User: The target is an FeS cluster biogenesis domain-containing protein, and the binder is a nanobody. Residues are numbered sequentially along each chain.
Target sequence: MAVELTEAAAKQVRELKRAQNLPENVFLRMGVKGGGCSGLSYSLEFDSEIGTHDKEFEIDGIRVVVDKKSYLYLNGTTLDYVQQGLTGGFTFLNPSAKSSCGCGTSFSA
Starting nanobody sequence: EVQLVESGGGVVQPGGSLRLSCVASRIIIKYNPMAWYRQTPGNQRDWLATITSGGSTNYADSVKGRFTVSRDNAKNTVYLQMNSLRPEDTALYYCRDDVFGYWGQGTLVTVSS

Predicted starting complex, target first:
């Protein structure tokens, strides 16, 4: 249907925005870029500017924005947050991906 | 792809100074805390300094008073000013985005006479 966030990911995003005192108009941008060990990679950033080809979602109180091209790859994915040893990390869960790099940030379609 | 690119490393005599830069591309970093780390062969990366989106800074005891982290959000860049360099500061220096976990490739600093 759309992009989703796990409860862990949503909590982490809210905490990061609170801890950095980010303005309410700052949203989470998800994207797909060329690169990585499998040819495509996920990207995350905080952003405040919305273009005409962006899709907007509100998930658990969090504004999420995805450009139209990236949405072709991100539709049906879930963003998760997993504590791994000393540092945690965001990871994308995509059951439709054909392969993924061991780092969790690259995939092939 | 998202990239953090460090530069400004080199060879310097003890007591000297260097200014490292970390330029981000395909990610806007002005909303993120950013950090500097360093690594010597065979060891884990050591945290050195963090700067918040609002400009507040924190330093490891080993570099406090000698290193200064700063940022220029208009240039999407973070800096590390390193003064009073010592041979033990010789390392590969990395920039990191503390929100989403992106790392740079590192820039080498060698302090030797």
């Amino acid at each position: 249907m759309a992009v989703e966030l796990t409860e862990a990911a949503a909590k982490q995003v809210r905490e990061l925005k609170r801890a950095q005192n980010l303005p309410e108009n700052v949203f989470l941008r998800m994207g797909v870029k060329g690169g990585g060990c499998s040819g495509l990679s996920y990207s995350l950033e905080f952003d405040s500017e919305i273009g005409t080809h962006d899709k907007e979602f509100e998930i658990d109180g969090i504004r999420v924005v995805v450009d139209k091209k990236s949405y072709l790859y991100l539709n049906g994915t879930t963003l998760d947050y997993v504590q791994q040893g000393l540092t945690g990390g965001f990871t994308f869960l995509n059951p439709s991906a054909k392969s993924s790099c061991g780092c969790g940030t690259s995939f092939s379609a | 792809e998202v990239q953090l690119v460090e530069s400004g490393g080199g060879v310097v005599q003890p007591g000297g100074s260097l200014r490292l830069s970390c330029v981000a591309s395909r990610i806007i970093i002005k909303y993120n805390p950013m950090a500097w780390y360093r690594q010597t062969p065979g060891n884990q990366r050591d945290w050195l300094a963090t700067i918040t989106s609002g400009g507040s800074t924190n330093y490891a005891d080993s570099v406090k008073g000698r290193f200064t982290v700063s940022r220029d959000n208009a240039k999407n860049t973070v800096y590390l000013q390193m003064n009073s360099l010592r041979p033990e500061d010789t390392a590969l220096y990395y920039c990191r985005d503390d929100v989403f976990g992106y790392w740079g490739q590192g820039t080498l600093v060698t302090v030797s006479s």
What is this target, and where does the nanobody sit on it?

Advisor: Proteins of this family help assemble iron-sulfur clusters. The modelled site centres on target strand residues Ser41 to Asp47, with Leu28, Lys33 and Phe90 close by. Helix residues Leu16 and Gln20 and loop residues Leu22, Val26, Ser48 and Leu86 complete much of the surface. It is therefore a greasy patch with polar and charged groups around it. The structures and all effects on binding here are a prediction model's reasonable guesses, not laboratory measurements.

User: Begin with two substitutions together: leucine in place of Ile28 in CDR1, and glutamine in place of Ser53 in CDR2. What happens?

Advisor: The variant is a poorer predicted binder, so the starting sequence remains the parent sequence. Neither one settles into a reliable modelled placement, so there are no contacts to compare. Leucine keeps position 28 greasy and glutamine lengthens a polar side chain, but nothing shows which change matters.

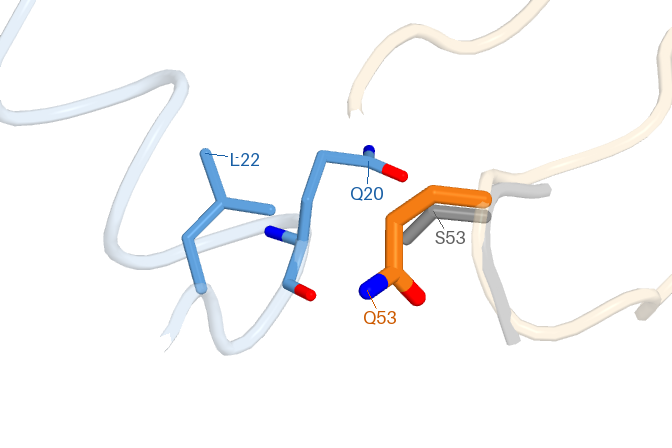
Close-up of glutamine in place of Ser53, with the old side chain gray, the new one orange and target residues Gln20 and Leu22 blue. The close-ups each come from a single predicted structure, whose polar contacts are dashed; the text counts only contacts that most of the models share.

User: What about serine in place of Ile28, on its own?

Advisor: The prediction barely moves, and the parent sequence stays. This swaps a greasy side chain for a small polar one, yet the model still finds no dependable placement. The contacts cannot say why the change is neutral.

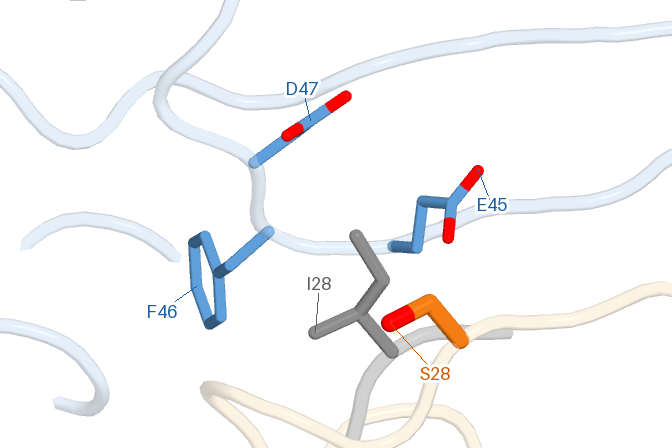
Close-up of serine in place of Ile28, with target residues Glu45, Phe46 and Asp47.

User: Next, aspartate replaces Ser53, and arginine replaces Phe100 in CDR3. How does that pair do?

Advisor: It comes out behind in the prediction and is not carried forward. The pair adds a negative charge in CDR2 and trades an aromatic ring for a positive charge in CDR3. With no trustworthy placement before or after, the loss can't be assigned to either substitution.

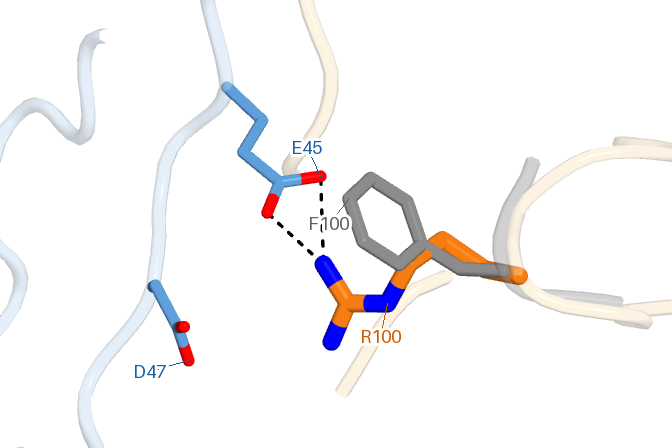
Close-up of arginine in place of Phe100, with the old binder laid onto the new pose and target residues Glu45 and Asp47 drawn.

User: Now consider aspartate in place of Arg26, at the start of CDR1. Does reversing that charge matter?

Advisor: Yes, the modelled interface improves, and this variant becomes the parent sequence. The parent had no settled placement; now Asp26 lies at the edge of the interface, only just within reach of the target's Lys33 and Glu45. A negative charge plausibly suits Lys33 better than arginine's positive one, though Glu45 nearby makes the local charge picture mixed.

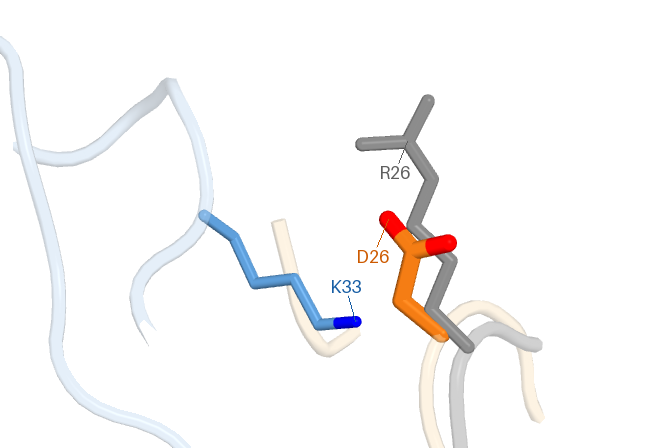
Close-up of aspartate in place of Arg26, with target residue Lys33.

User: With Asp26 in place, phenylalanine replaces Tyr31 in CDR1 and threonine replaces Val99 in CDR3. What does the pair do?

Advisor: It is predicted to bind better, and both substitutions are carried forward. Tyr31 packs against the target's Leu22, Val26, Phe46, Asp47 and Ser48, and its side chain hydrogen-bonds to Ser48. Phe31 keeps the first four of those neighbours, loses the Ser48 bond, and gains a backbone hydrogen bond to Gln20.

Val99 packs on Leu16 and Phe46. Thr99 keeps both, and also packs on and hydrogen-bonds to Gln20, probably because threonine brings a hydroxyl that valine lacks. Meanwhile, the binder's Ser53 loses its backbone hydrogen bond to Gln20. The gain belongs to the pair; neither change is isolated here.

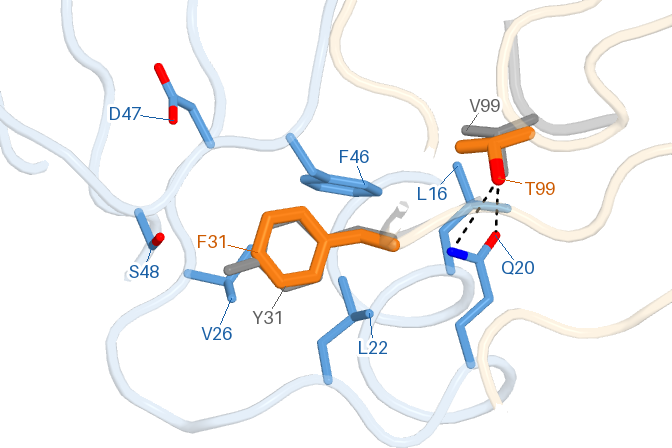
Close-up of phenylalanine in place of Tyr31 and threonine in place of Val99, with target residues Leu16, Gln20, Leu22, Val26, Phe46, Asp47 and Ser48.

User: Pro33, also in CDR1, touches the target's Gln20. What if tyrosine takes its place?

Advisor: The modelled interface deteriorates, so Pro33 stays. That is not obvious from the contacts: Tyr33 still packs on Gln20 and adds a side-chain hydrogen bond to the backbone of the target's Ala19. Perhaps the much larger side chain carries a cost elsewhere, but the contacts do not show one.

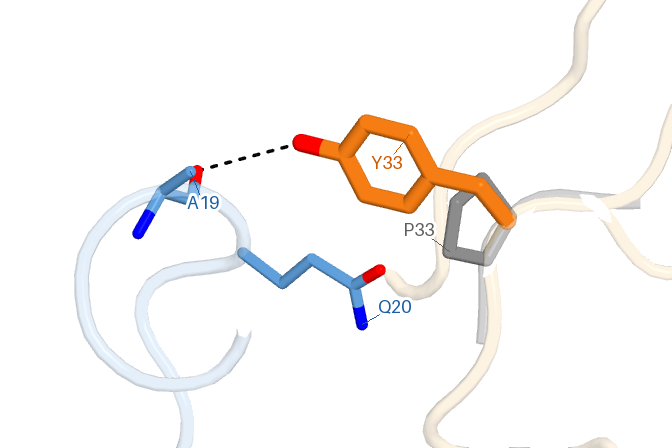
Close-up of tyrosine in place of Pro33, with target residues Ala19 and Gln20.

User: Suppose position 28 goes from isoleucine to tyrosine and position 31 from phenylalanine to tryptophan. Do bigger aromatics help?

Advisor: No, the pair is predicted to bind far worse, and the parent sequence is unchanged. Tyr28 keeps the backbone hydrogen bond to the target's Glu45 but loses Ile28's packing on that residue. Trp31 still packs on Leu22, Val26 and Phe46 and picks up Pro23 and Ser48, but it gives up Asp47 and the backbone hydrogen bond to Gln20. Thr99 also stops packing on Gln20. The added bulk may disturb the fit, though the two substitutions can't be separated.

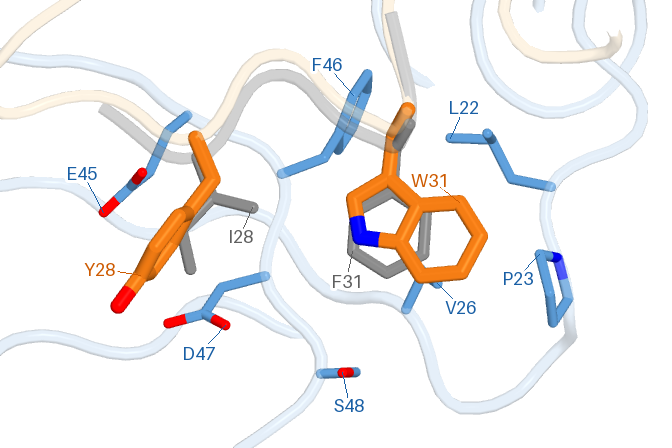
Close-up of tyrosine in place of Ile28 and tryptophan in place of Phe31, with target residues Leu22, Pro23, Val26, Glu45, Phe46, Asp47 and Ser48.

User: And glutamine in place of Phe31, with nothing else altered?

Advisor: The modelled interaction becomes much weaker, and Phe31 is retained. In the parent sequence its ring packs on the target's Leu22, Val26, Phe46 and Asp47. With Gln31, the model no longer holds a dependable placement at all. A likely reason is that a polar, non-aromatic side chain is a poor substitute for a ring on this largely greasy surface.

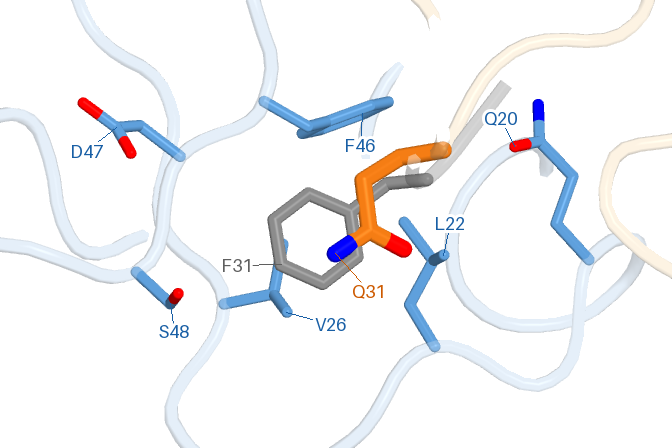
Close-up of glutamine in place of Phe31, with target residues Gln20, Leu22, Val26, Phe46, Asp47 and Ser48.

User: Methionine in place of Ile28 keeps that position greasy. Is it tolerated?

Advisor: Not fully: this variant is a poorer predicted binder, and Ile28 stays. Met28 retains the backbone hydrogen bond to the target's Glu45, while the side-chain packing on Glu45 disappears. That is a small change, and it accounts for the result only weakly.

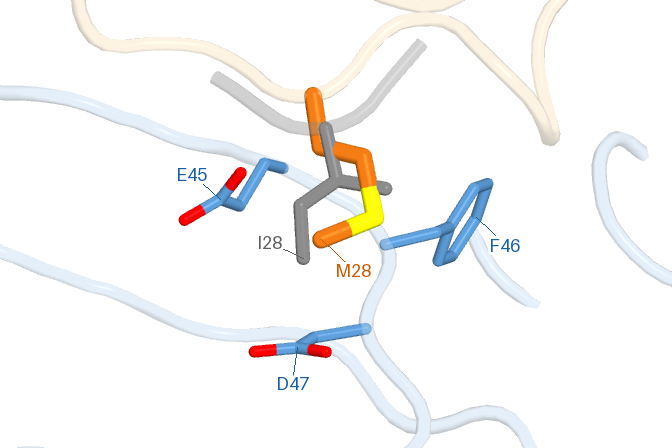
Close-up of methionine in place of Ile28, with target residues Glu45, Phe46 and Asp47.

User: Thr99 contacts Leu16, Gln20 and Phe46. What follows from trimming it to serine?

Advisor: The variant comes out ahead in the prediction and becomes the new parent sequence. Ser99 itself does less, keeping only the packing on the target's Leu16. The compensation comes from CDR2, where Ser53 now hydrogen-bonds to Gln20 through both its backbone and its side chain. Phe31 loses its own backbone bond to Gln20. One reading is that the smaller serine leaves Gln20 free to pair with Ser53.

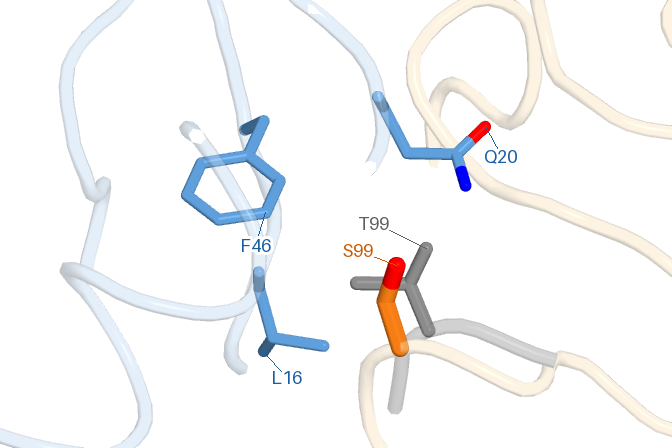
Close-up of serine in place of Thr99, with target residues Leu16, Gln20 and Phe46.

User: In this new setting, does serine in place of Ile28 behave differently?

Advisor: It makes no real difference to the prediction, so Ile28 is kept. The one contact at this position is a backbone hydrogen bond to the target's Glu45, and Ser28 preserves it. Since the backbone makes that contact, the identity of the side chain may count for little in this exchange.

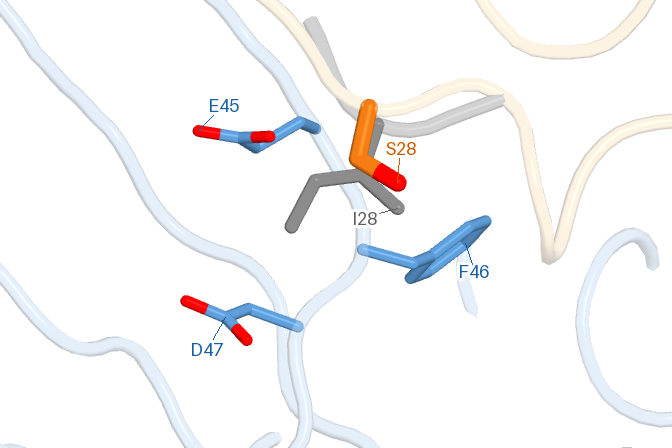
Close-up of serine in place of Ile28 in the new parent sequence, with target residues Glu45, Phe46 and Asp47.

User: Now serine replaces Asp26 while tyrosine replaces Phe100. How does the pair fare?

Advisor: It is predicted to bind far worse, and neither substitution is adopted. In the parent sequence, Phe100 packs on the target's Leu28, Leu44, Glu45, Phe46 and Phe90, while Asp26 only skims Lys33 and Glu45. The variant loses its reliable placement, and with it both sets of contacts. Tyrosine's added hydroxyl may be unwelcome among so many greasy neighbours, but the loss of Asp26's charge could also contribute.

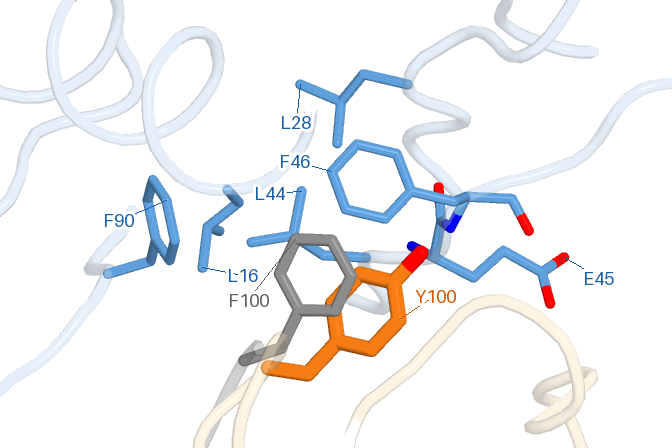
Close-up of tyrosine in place of Phe100, with the variant laid onto the earlier design's pose and target residues Leu16, Leu28, Leu44, Glu45, Phe46 and Phe90 drawn.

User: What if tyrosine returns at position 31 in place of phenylalanine?

Advisor: The prediction holds level, and Phe31 stays in the parent sequence. Both rings pack on the target's Leu22, Val26, Phe46 and Asp47. Phe31 also packs on Ser48, whereas Tyr31 hydrogen-bonds to it. One contact seems to replace the other, with the shared aromatic ring doing similar work.

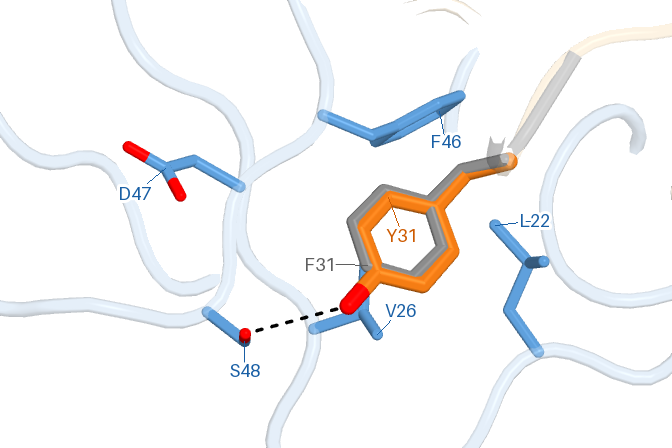
Close-up of tyrosine in place of Phe31, with target residues Leu22, Val26, Phe46, Asp47 and Ser48.

User: Does threonine in place of Ser53 add anything?

Advisor: Nothing noticeable; the two are predicted to bind about equally well, and Ser53 remains. Thr53 keeps both the backbone and side-chain hydrogen bonds to the target's Gln20 and adds some packing on it. Threonine shares serine's hydroxyl, which fits the unchanged bonding, and the extra packing brings no visible benefit.

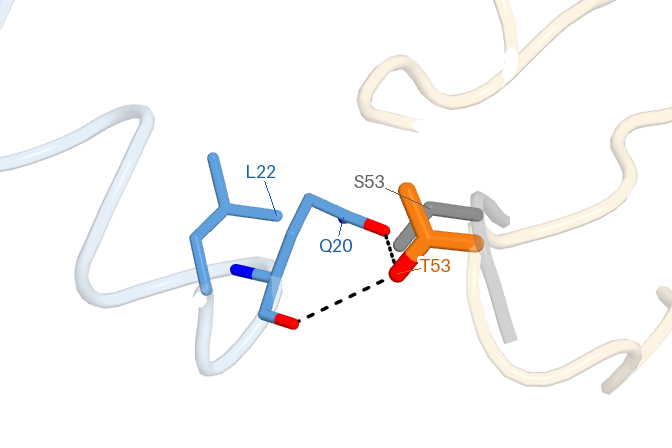
Close-up of threonine in place of Ser53, with target residues Gln20 and Leu22.

User: How about arginine in place of Lys30 in CDR1?

Advisor: The modelled interface is essentially unchanged, and Lys30 stays. Neither side chain makes a lasting contact with the target, and both are positively charged, so a neutral result is unsurprising. The binder's Val2 does lose its packing on the target's Ser43, without a clear effect on the outcome.

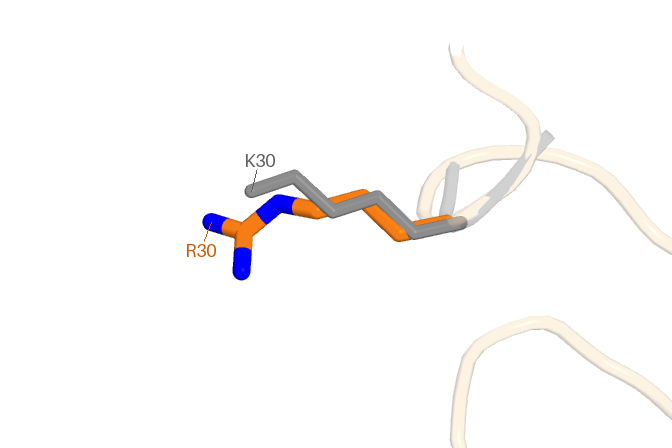
Close-up of arginine in place of Lys30, with no target residue near enough to be drawn.

User: Proline in place of Phe100 tests that position alone. What does it do?

Advisor: The modelled interaction gets far weaker, so Phe100 is kept. Its packing on the target's Leu28, Leu44, Glu45, Phe46 and Phe90 goes, and the model can no longer place the binder with any assurance. Proline is smaller and has no aromatic ring, so it probably cannot fill the same greasy space.

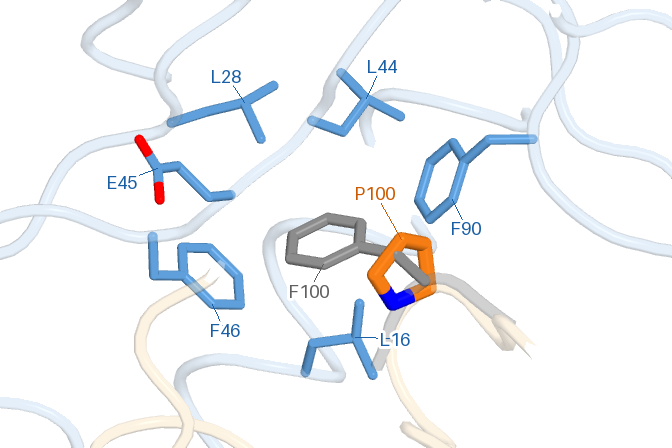
Close-up of proline in place of Phe100, with the variant laid onto the earlier design's pose and target residues Leu16, Leu28, Leu44, Glu45, Phe46 and Phe90 drawn.

User: And glutamine in place of Ser53, this time alone?

Advisor: It comes out even with the parent sequence in the prediction, and Ser53 is retained. Gln53 keeps the backbone hydrogen bond to the target's Gln20 but loses the side-chain one. In exchange, its longer side chain packs on Gln20 and Leu22, which may offset the loss.

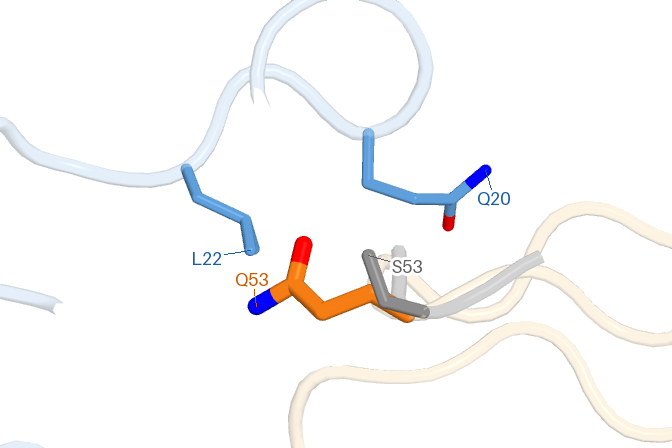
Close-up of glutamine in place of Ser53 in the current parent sequence, with target residues Gln20 and Leu22.

User: Which sequence is best overall, and what holds it in place?

Advisor: The best is the parent sequence that carries Asp26, Phe31 and Ser99, and it is predicted to bind far better than the starting nanobody.
Best sequence: EVQLVESGGGVVQPGGSLRLSCVASDIIIKFNPMAWYRQTPGNQRDWLATITSGGSTNYADSVKGRFTVSRDNAKNTVYLQMNSLRPEDTALYYCRDDSFGYWGQGTLVTVSS

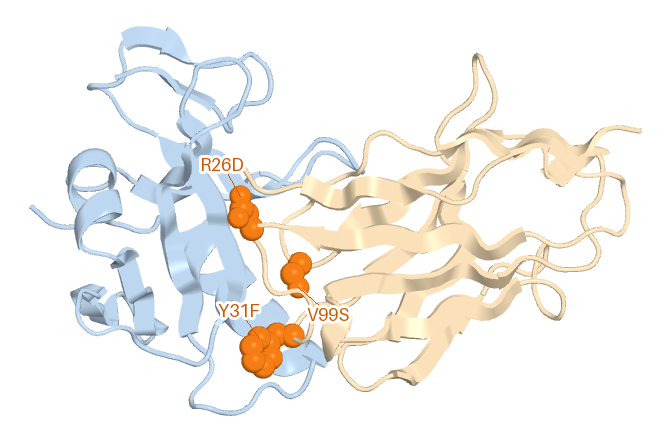
The whole modelled complex, with the target pale blue, the nanobody pale orange and the side chains changed from the start shown as orange spheres.

User: So what does this target want from a binder?

Advisor: Above all, the predictions favor an aromatic ring at each of two binder positions. Phe100 covers the target's Leu28, Leu44, Phe46 and Phe90. Proline there is strongly unfavorable, while tyrosine and arginine appear only in losing pairs, so their own effects are uncertain. At position 31, phenylalanine and tyrosine do equally well in the improved design, glutamine fails badly, and tryptophan is suspect only as part of a pair.

Around the target's Gln20, small side chains work well. Serine beats threonine at position 99, and Pro33 beats tyrosine. Position 53 is forgiving: serine, threonine and glutamine are level, and each keeps the backbone bond to Gln20.

At position 26, aspartate is favored over arginine near Lys33; serine is untested on its own. Position 28 accepts isoleucine or serine, with methionine predicted worse.

The framework helps too. Glu1 hydrogen-bonds to the backbones of the target's Gly34 and Gly36, Tyr102 in CDR3 bonds to the backbone of Leu44, and Tyr37 and Trp103 pack on Leu86. The predictions favor preserving the two aromatic anchors first, then adjusting the polar contacts around Gln20.